Scientist: The target is Neuromedin U, from Pseudomonadota: MKRAGFTLAALLLAASWGRAALAQSESGQNDANNPLTPKITFNIHDYYVPKLTDVPDEDANQLLFRGLIPHKTFGRGQLLRFTLPLVTTPTASGHATAFGDLTLMDIIPFKSGKMELGVGPLLVAPIAGKHVTGSGKWQAGAVGLLIAPQKWGLIGSLLTYQHSFAGDDDRPETSLMTFQPLLIYNLPKGFYMRSTGTWTFDLEKAGDYIPLGLGVGKVWQVGKTTINGFVEPQYSVWTNGAGTPQWQIFVGLNFQFALAAK

The starting nanobody, numbered sequentially along its chain, is: DVQLVESGGGLVQAGGSLGLSCAASGTVPKDSTMGWYRQAPGKQREMVATSDSDGTTKYADSAKGRFTISRDNAKNTVYLQMNSLKPEDTAVYYCNYALRLFGSVRLEYWGQGTQVTVSS

The two are predicted to dock like this:
Amino acid sequence: MKRAGFTLAALLLAASWGRAALAQSESGQNDANNPLTPKITFNIHDYYVPKLTDVPDEDANQLLFRGLIPHKTFGRGQLLRFTLPLVTTPTASGHATAFGDLTLMDIIPFKSGKMELGVGPLLVAPIAGKHVTGSGKWQAGAVGLLIAPQKWGLIGSLLTYQHSFAGDDDRPETSLMTFQPLLIYNLPKGFYMRSTGTWTFDLEKAGDYIPLGLGVGKVWQVGKTTINGFVEPQYSVWTNGAGTPQWQIFVGLNFQFALAAK
Amino acid sequence: DVQLVESGGGLVQAGGSLGLSCAASGTVPKDSTMGWYRQAPGKQREMVATSDSDGTTKYADSAKGRFTISRDNAKNTVYLQMNSLKPEDTAVYYCNYALRLFGSVRLEYWGQGTQVTVSS
Repeated sequence: MKRAGFTLAALLLAASWGRAALAQSESGQNDANNPLTPKITFNIHDYYVPKLTDVPDEDANQLLFRGLIPHKTFGRGQLLRFTLPLVTTPTASGHATAFGDLTLMDIIPFKSGKMELGVGPLLVAPIAGKHVTGSGKWQAGAVGLLIAPQKWGLIGSLLTYQHSFAGDDDRPETSLMTFQPLLIYNLPKGFYMRSTGTWTFDLEKAGDYIPLGLGVGKVWQVGKTTINGFVEPQYSVWTNGAGTPQWQIFVGLNFQFALAAK
Repeated sequence: DVQLVESGGGLVQAGGSLGLSCAASGTVPKDSTMGWYRQAPGKQREMVATSDSDGTTKYADSAKGRFTISRDNAKNTVYLQMNSLKPEDTAVYYCNYALRLFGSVRLEYWGQGTQVTVSS
């Protein structure tokens, strides 16, 4: 059953009635798409995979609950990012749906000239509800971000590495590297174009893919909350390994709140 | 749609041998992991042996030195040769096929199981 992508699209259509509080400036619009922005953020993201490489007539879905929590620890401002997927994967008799593994990143931001940078540790907790929706492994690694705001938009990238170190001995080791280019081109009235496909490289087995996407989004305000919605179809221009996504549709709804702490 | 059918189970005396096979209907991508699992009465299903796409095998401690997994990709079939069988090996044996899709998400197919009974 193909569900989550259409549900999020309906929410985006309903949210269009709030356009009266349109985004103000191009730099303010960039904050909505800048992953280093130090605001409490909640994200509902969906990846619908209508086509898997070499697995005919099967689809999959990941509904992601994400957030960003600014905090100060050891005298430094930091950004805690979490991701909890709700995974739908094919089975012989249909589909199975359960939560996947929890990813946590703690990002230390800093600047070098006009560049905004971030680095930090990454941890994956194997809390999946089903064997098919998670790894069964604790994983550790690192995240790096490079963001270059522009007058016309935003250029950046996010790089992650993770490797398993504990967990279920009956499950395979996990070693994964990702590179997410972030290209945002701002348009009038809070609209923008985006290309943000996450390139994935499986360092243990064949499982590599390079998606390229082109999507559209809109940023608007409701009170003190910045809302950002987008749709970005993505096609893997290169794949290695069966079961990798050939087509993905990335849909998102992001909420950035004013800082909660005084 | 892939179906897995196990065969070769039955009753055997302790110390004997038994060969299991599992045939997949339909096309199985070569990147898949195939394996054998078992479930004894009142116990959880446990891994017995797996064969990865690159030929790497993994065995449970209870099976090492006695059991051998092999696969024939041309026939979409995985085998488990069980030697020096013990009454503790009595269980329903399940064949499994798994494919990593993306990240930690997997596709898994299971057979219906075949009974192995080892009498003392």

Colleague: Every structure and effect on binding here comes from computation rather than laboratory measurement.

Scientist: How does predicted binding shift, if at all, with L99G and E108F in the binder's CDR3?

Colleague: It shifts downward. Glycine all but loses the leucine's contact with target A242, while F108 leaves target V132 for L52, V55, P90 and G243. The pose moves, and binder D31 loses its hydrogen bond to the A242 backbone. The new aromatic contacts apparently don't compensate, though neither replacement can be blamed separately. The starting design remains the template for further changes.

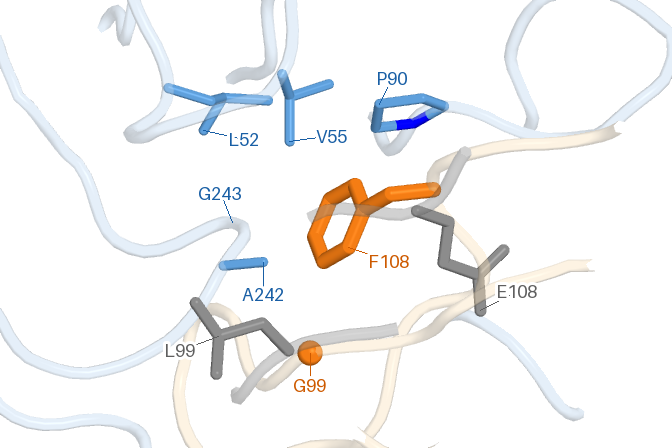
E108F and L99G near target L52, V55, P90, A242 and G243, with the old binder laid onto the new pose, old side chains gray, new ones orange and target residues blue. Each close-up shows one of several predicted models, with close polar atoms joined by dashes; the text goes by what most predictions agree on, which may be fewer bonds.

Scientist: Are R100K, V105A and R106T, all in CDR3, likely to hurt the interaction?

Colleague: No, they should actually help. K100 keeps the salt bridge to target D202 and adds contact with K205. A105 only grazes target V87 and T89, where valine rested. T106 preserves the backbone hydrogen bonds to target T89 and V132 while removing a positive charge beside target R171. Relief of that repulsion is a plausible contributor, but it isn't tested alone. All three enter the template.

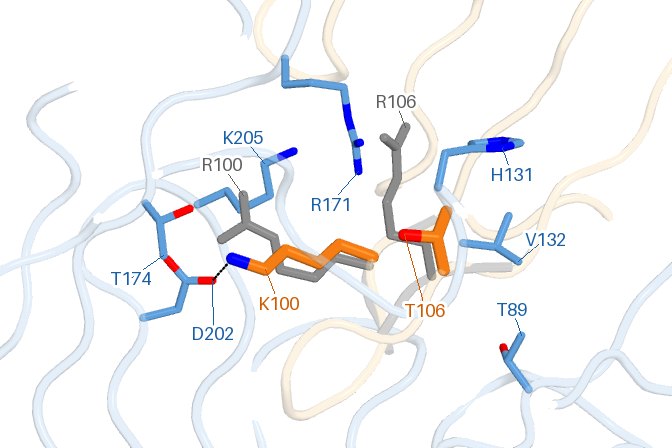
R106T and R100K with target T89, V132, R171, D202 and K205.

Scientist: Does F102I, also in CDR3, impair binding?

Colleague: No, predicted binding is left about intact. Phenylalanine lies against target V49, L52, A60, Q62, Y209 and P245. Isoleucine gives up L52 and A60, keeps the rest and adds a backbone hydrogen bond to Q62. This largely hydrophobic site seems to tolerate a smaller nonpolar residue. The template keeps F102.

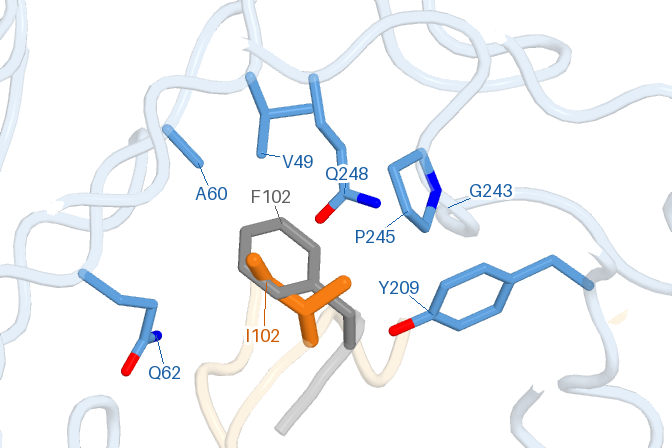
F102I with target V49, A60, Q62, Y209 and P245.

Scientist: Up, down or flat: predicted binding after D31G in CDR1, with A105D and L107F in CDR3?

Colleague: Far down. No reliable pose emerges, so only the old contacts offer clues. Glycine cannot make D31's side-chain hydrogen bond to target A242, aspartate may put a charge near target V87 and V132, and phenylalanine enlarges the residue against P90 and T91. The cause is unresolved, and the template stands.

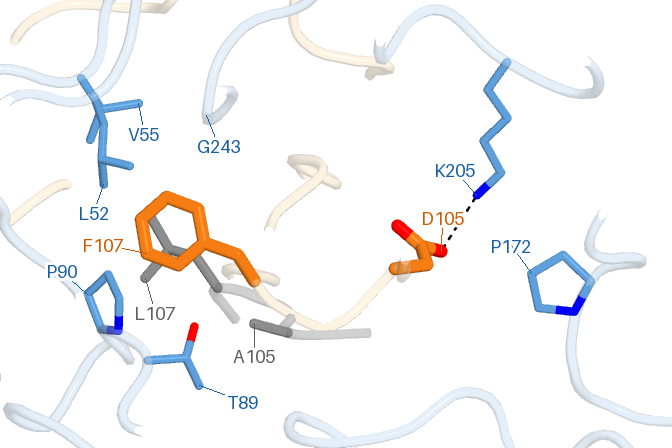
L107F and A105D with target L52, V55, T89, P90, P172 and K205.

Scientist: Would L107N alone hurt how the binder sticks?

Colleague: Yes, it's predicted to hurt badly. Leucine covers target P90 and T91. Asparagine still touches P90 and hydrogen-bonds to its backbone, but loses T91, and neighbouring binder E108 loses contact with target H131. I infer that nonpolar coverage is worth more here than the added hydrogen bond. L107 stays.

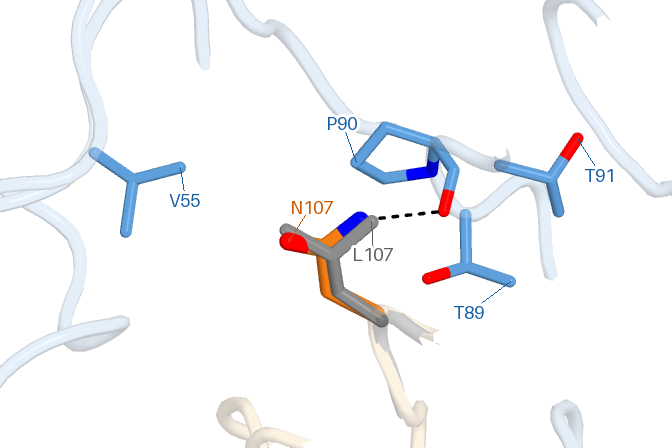
L107N with target V55, T89, P90 and T91.

Scientist: How does binding shift with P29T in CDR1 and L99I in CDR3?

Colleague: The prediction shifts upward. Position 29 trades target V55 for D54 and A242, while I99 keeps A242 and picks up V55. Binder T27 also reaches target P56, although binder D31 now lies near the like-charged target D54. The two loops may fit this surface better together, but the credit can't be divided. Both replacements join the template.

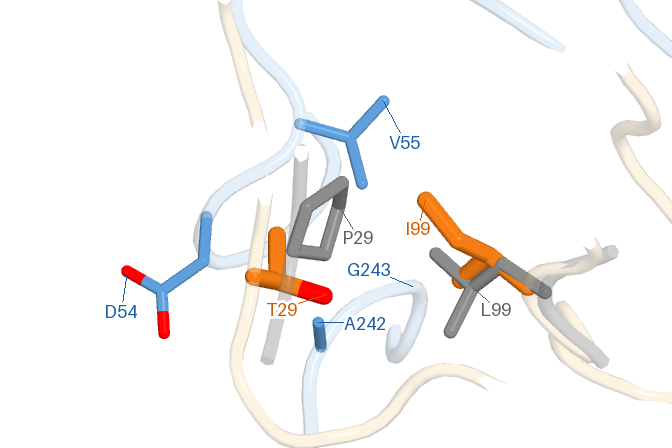
L99I and P29T with target D54, V55, A242 and G243.

Scientist: Is I99P likely to hurt the interaction?

Colleague: Yes, it likely hurts a great deal. Isoleucine spans target V55 and A242, whereas the proline variant has no dependable pose. Proline restricts the backbone and removes its amide hydrogen, so it may distort the base of CDR3. The template retains I99.

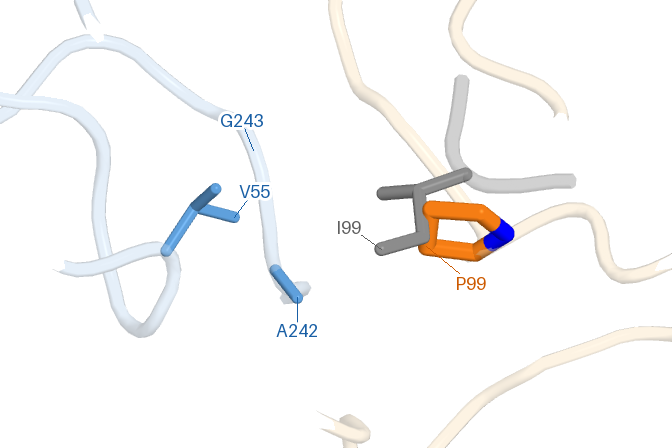
I99P with target V55, A242 and G243.

Scientist: Does combining K58D in CDR2 with F102M and T106V in CDR3 impair binding?

Colleague: No, the predicted result is about the same. K58 hydrogen-bonds to the backbone of target D169 and touches D170 and R171, while aspartate makes no lasting contact. M102 covers less than the ring did, but keeps target V49 and P245 and gains a backbone hydrogen bond to Q62. V106 reproduces threonine's contacts. This suggests the lysine's hydrogen bond and threonine's hydroxyl are dispensable, though opposing effects could cancel. None is carried forward.

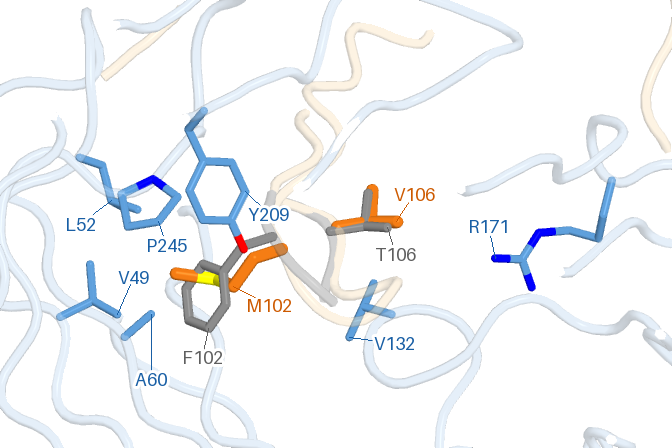
F102M and T106V with target V49, L52, A60, V132, R171, Y209 and P245.

Scientist: Up, down or flat: L107F by itself?

Colleague: Flat, in the prediction. The ring keeps leucine's contacts with target P90 and T91 and extends to V55 and E58. There seems to be room for a larger hydrophobic residue, but no reward. L107F alone therefore doesn't explain the earlier loss with D31G and A105D. The template is unchanged.

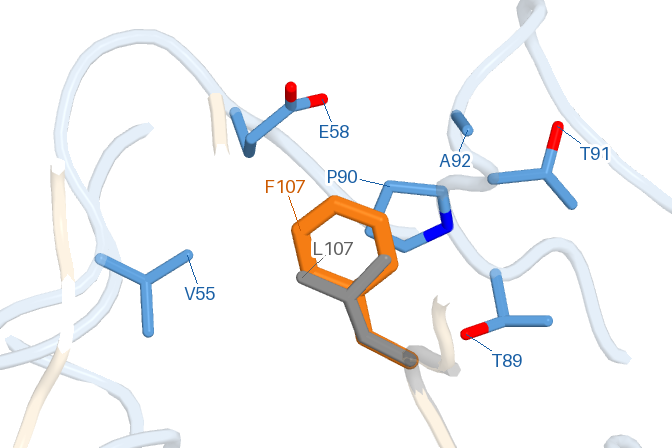
L107F with target V55, E58, P90 and T91.

Scientist: Would L101R, in CDR3, hurt how it sticks?

Colleague: Yes, it's predicted to hurt severely. Leucine sits among target L52, P90 and G243. Arginine keeps G243 but turns toward A206 and G207, hydrogen-bonding to the A206 backbone. Leaving the nonpolar L52 and P90 probably costs more than that bond returns. L101 stays.

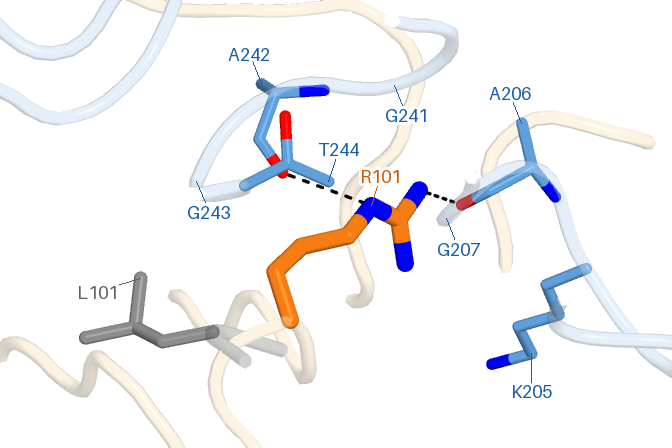
L101R with target A206, G207 and G243.

Scientist: How does binding shift with D31M, L107S and E108L together?

Colleague: It's predicted to shift far downward, with no trustworthy pose. The new side chains cannot make the hydrogen bonds from D31 to target A242 or from E108 to target H131, and serine offers little nonpolar surface to target P90 and T91. Any of these could matter, although the serine fits the pattern seen with asparagine. The template stands.

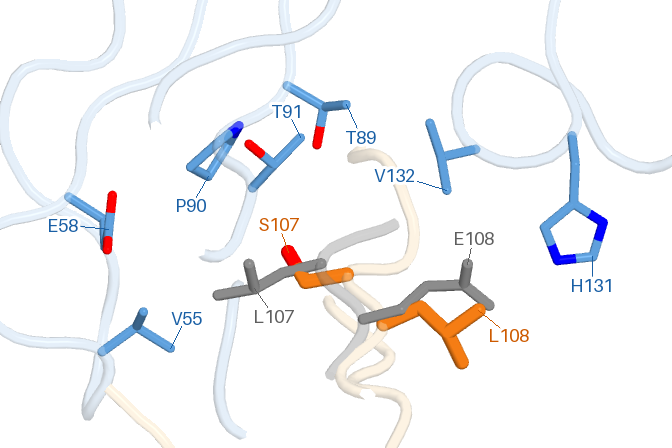
L107S and E108L, laid onto the earlier design's pose, with target P90, T91, H131 and V132.

Scientist: Is K58L, in CDR2, likely to hurt the interaction?

Colleague: No, it should help. Leucine forgoes the hydrogen bond to target D169, keeps contact with D170 and R171, and adds P172. Although this target loop is rich in charges, its proline and side-chain carbons offer nonpolar surface, which probably suits leucine. Removing a positive charge near R171 could contribute, but the variant containing K58D did that without a gain. L58 enters the template.

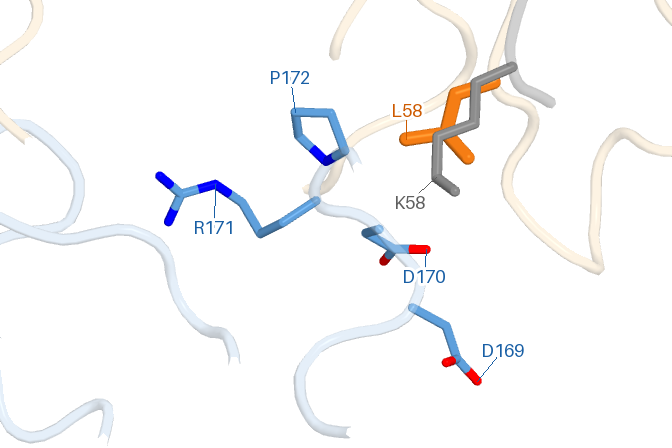
K58L with target D169, D170, R171 and P172.

Scientist: Do T29P in CDR1, D54G in CDR2 and T106R in CDR3 impair binding?

Colleague: Yes, predicted binding is greatly impaired. Position 29 touches target A242 either way, and binder position 54 has no persistent contact before or after. R106 keeps the backbone hydrogen bonds but puts positive charge back beside target R171, and binder E108 loses target H131. Repulsion is a reasonable suspect, though the proline and glycine could also alter their loops. All three are dropped.

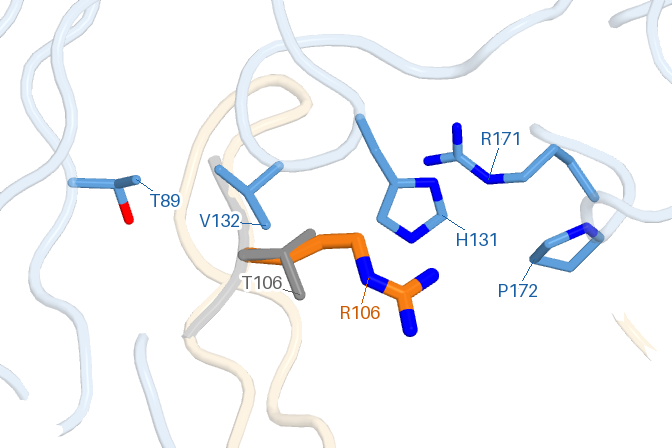
T106R with target T89, H131, V132 and R171.

Scientist: Up, down or flat: L101F with Y109W, both in CDR3?

Colleague: Sharply down, as modelled. F101 keeps target P90 and G243 but exchanges L52 for A60 and T89, and neighbouring binder F102 loses target L52 and Y209. W109 gives up tyrosine's contact with target A92. The ring at 101 may crowd its neighbour, but the tryptophan could share the blame. Neither is kept.

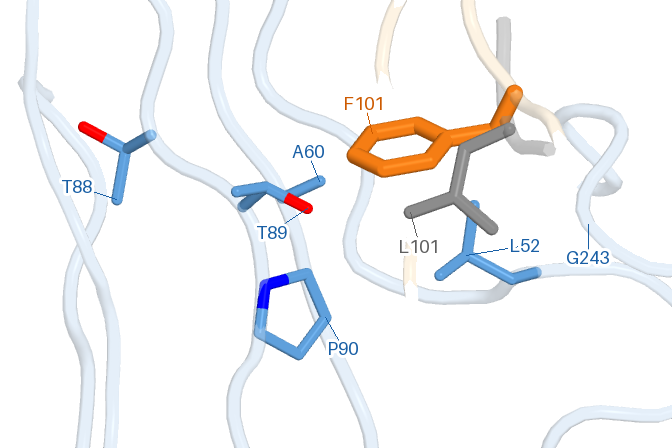
L101F with target L52, A60, T89, P90 and G243.

Scientist: Would L107E hurt how it sticks?

Colleague: Yes, it's predicted to hurt considerably. Glutamate retains target P90, loses T91 and brings a negative charge near target E58. As with asparagine, binder E108 loses contact with target H131. Since neutral asparagine also fares badly, lost hydrophobic contact is the likely common cause, with repulsion perhaps adding to it. L107 remains.

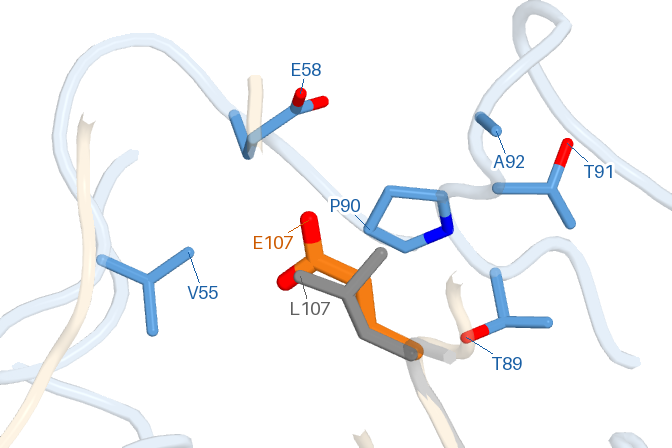
L107E with target E58, P90 and T91.

Scientist: How does binding shift with I99M, A105S and L107F, all in CDR3?

Colleague: Downward, in the prediction. M99 retains target V55 and A242, S105 just brushes the same area as alanine plus target T133, and F107 again adds V55 and E58. Binder L101 loses target L52, but otherwise the contacts explain little. L107F made little difference alone on an earlier template, which points to the other replacements or the combination. The template holds.

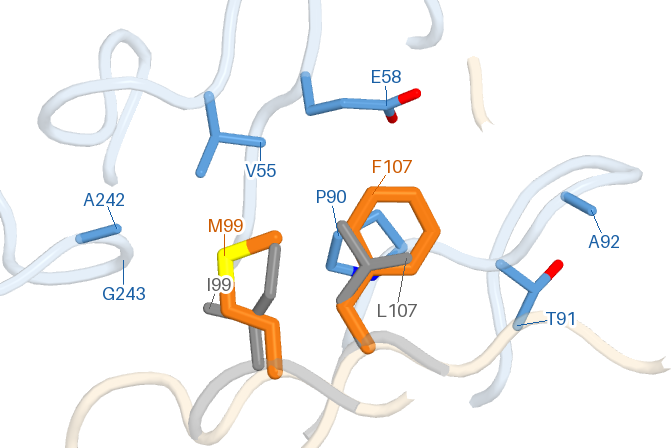
L107F and I99M with target V55, E58, P90, T91 and A242.

Scientist: Are T29V, A105V and T106R likely to hurt the interaction?

Colleague: Yes, they likely hurt a lot. V29 loses target A242. V105 regains contact with target V87 and T89, while R106 keeps its backbone bonds but again lies near target R171. Elsewhere, binder L58, I99 and L101 lose target R171, V55 and P90, respectively. Both variants that restore R106 fare badly, which fits repulsion without isolating it. These replacements are dropped too.

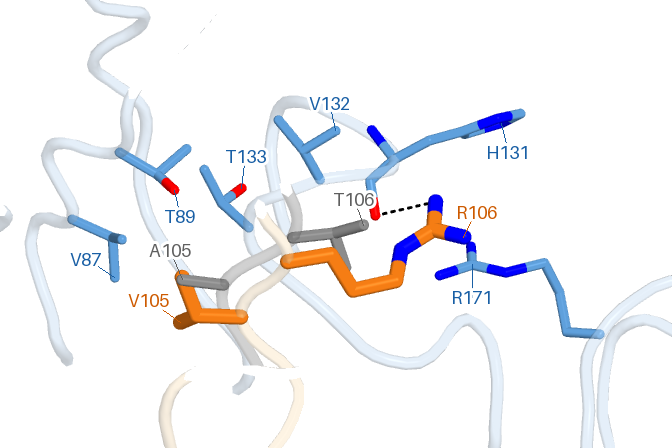
T106R and A105V with target V87, T89, V132 and R171.

Scientist: Which design comes out best overall?

Colleague: The template carrying P29T, K58L, L99I, R100K, V105A and R106T. It's predicted to bind far better than the start, with a confidently modelled interface: DVQLVESGGGLVQAGGSLGLSCAASGTVTKDSTMGWYRQAPGKQREMVATSDSDGTTLYADSAKGRFTISRDNAKNTVYLQMNSLKPEDTAVYYCNYAIKLFGSATLEYWGQGTQVTVSS

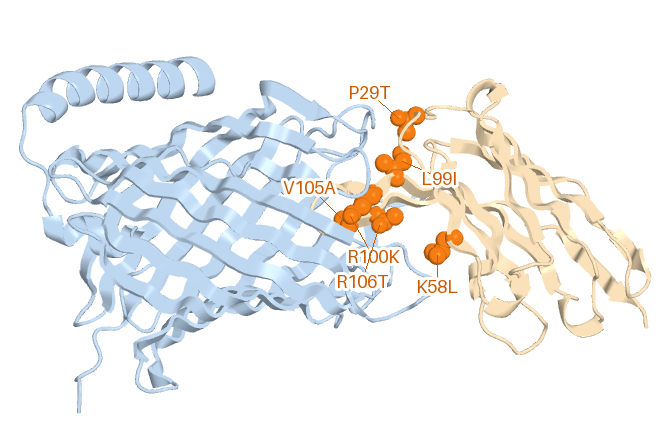
The final complex, with the target pale blue, the binder pale orange and side chains that differ from the start as orange spheres.

Scientist: What does this target want from a binder?

Colleague: The predictions favor a largely hydrophobic CDR3 contact surface. That means isoleucine at 99 against target V55 and A242, leucine at 101 among L52, P90 and G243, and leucine or phenylalanine at 107 over P90 and T91. Position 102, against target V49 and P245, accepts phenylalanine or isoleucine, and possibly methionine. In CDR2, leucine is favored at 58, beside target P172.

Around these, the best design keeps a salt bridge from K100 to target D202, hydrogen bonds from D31 to target A242 and from E108 to target H131, and backbone bonds from a small, neutral residue at 106 to target T89 and V132. These preferences are less certain because those positions change only in combinations, as do T29 and A105.

The predictions argue against proline at 99, arginine at 101, polar or acidic residues at 107 and, probably, positive charge at 106 beside target R171. At 101 and 107, they favor keeping nonpolar contact over trading it for a new hydrogen bond.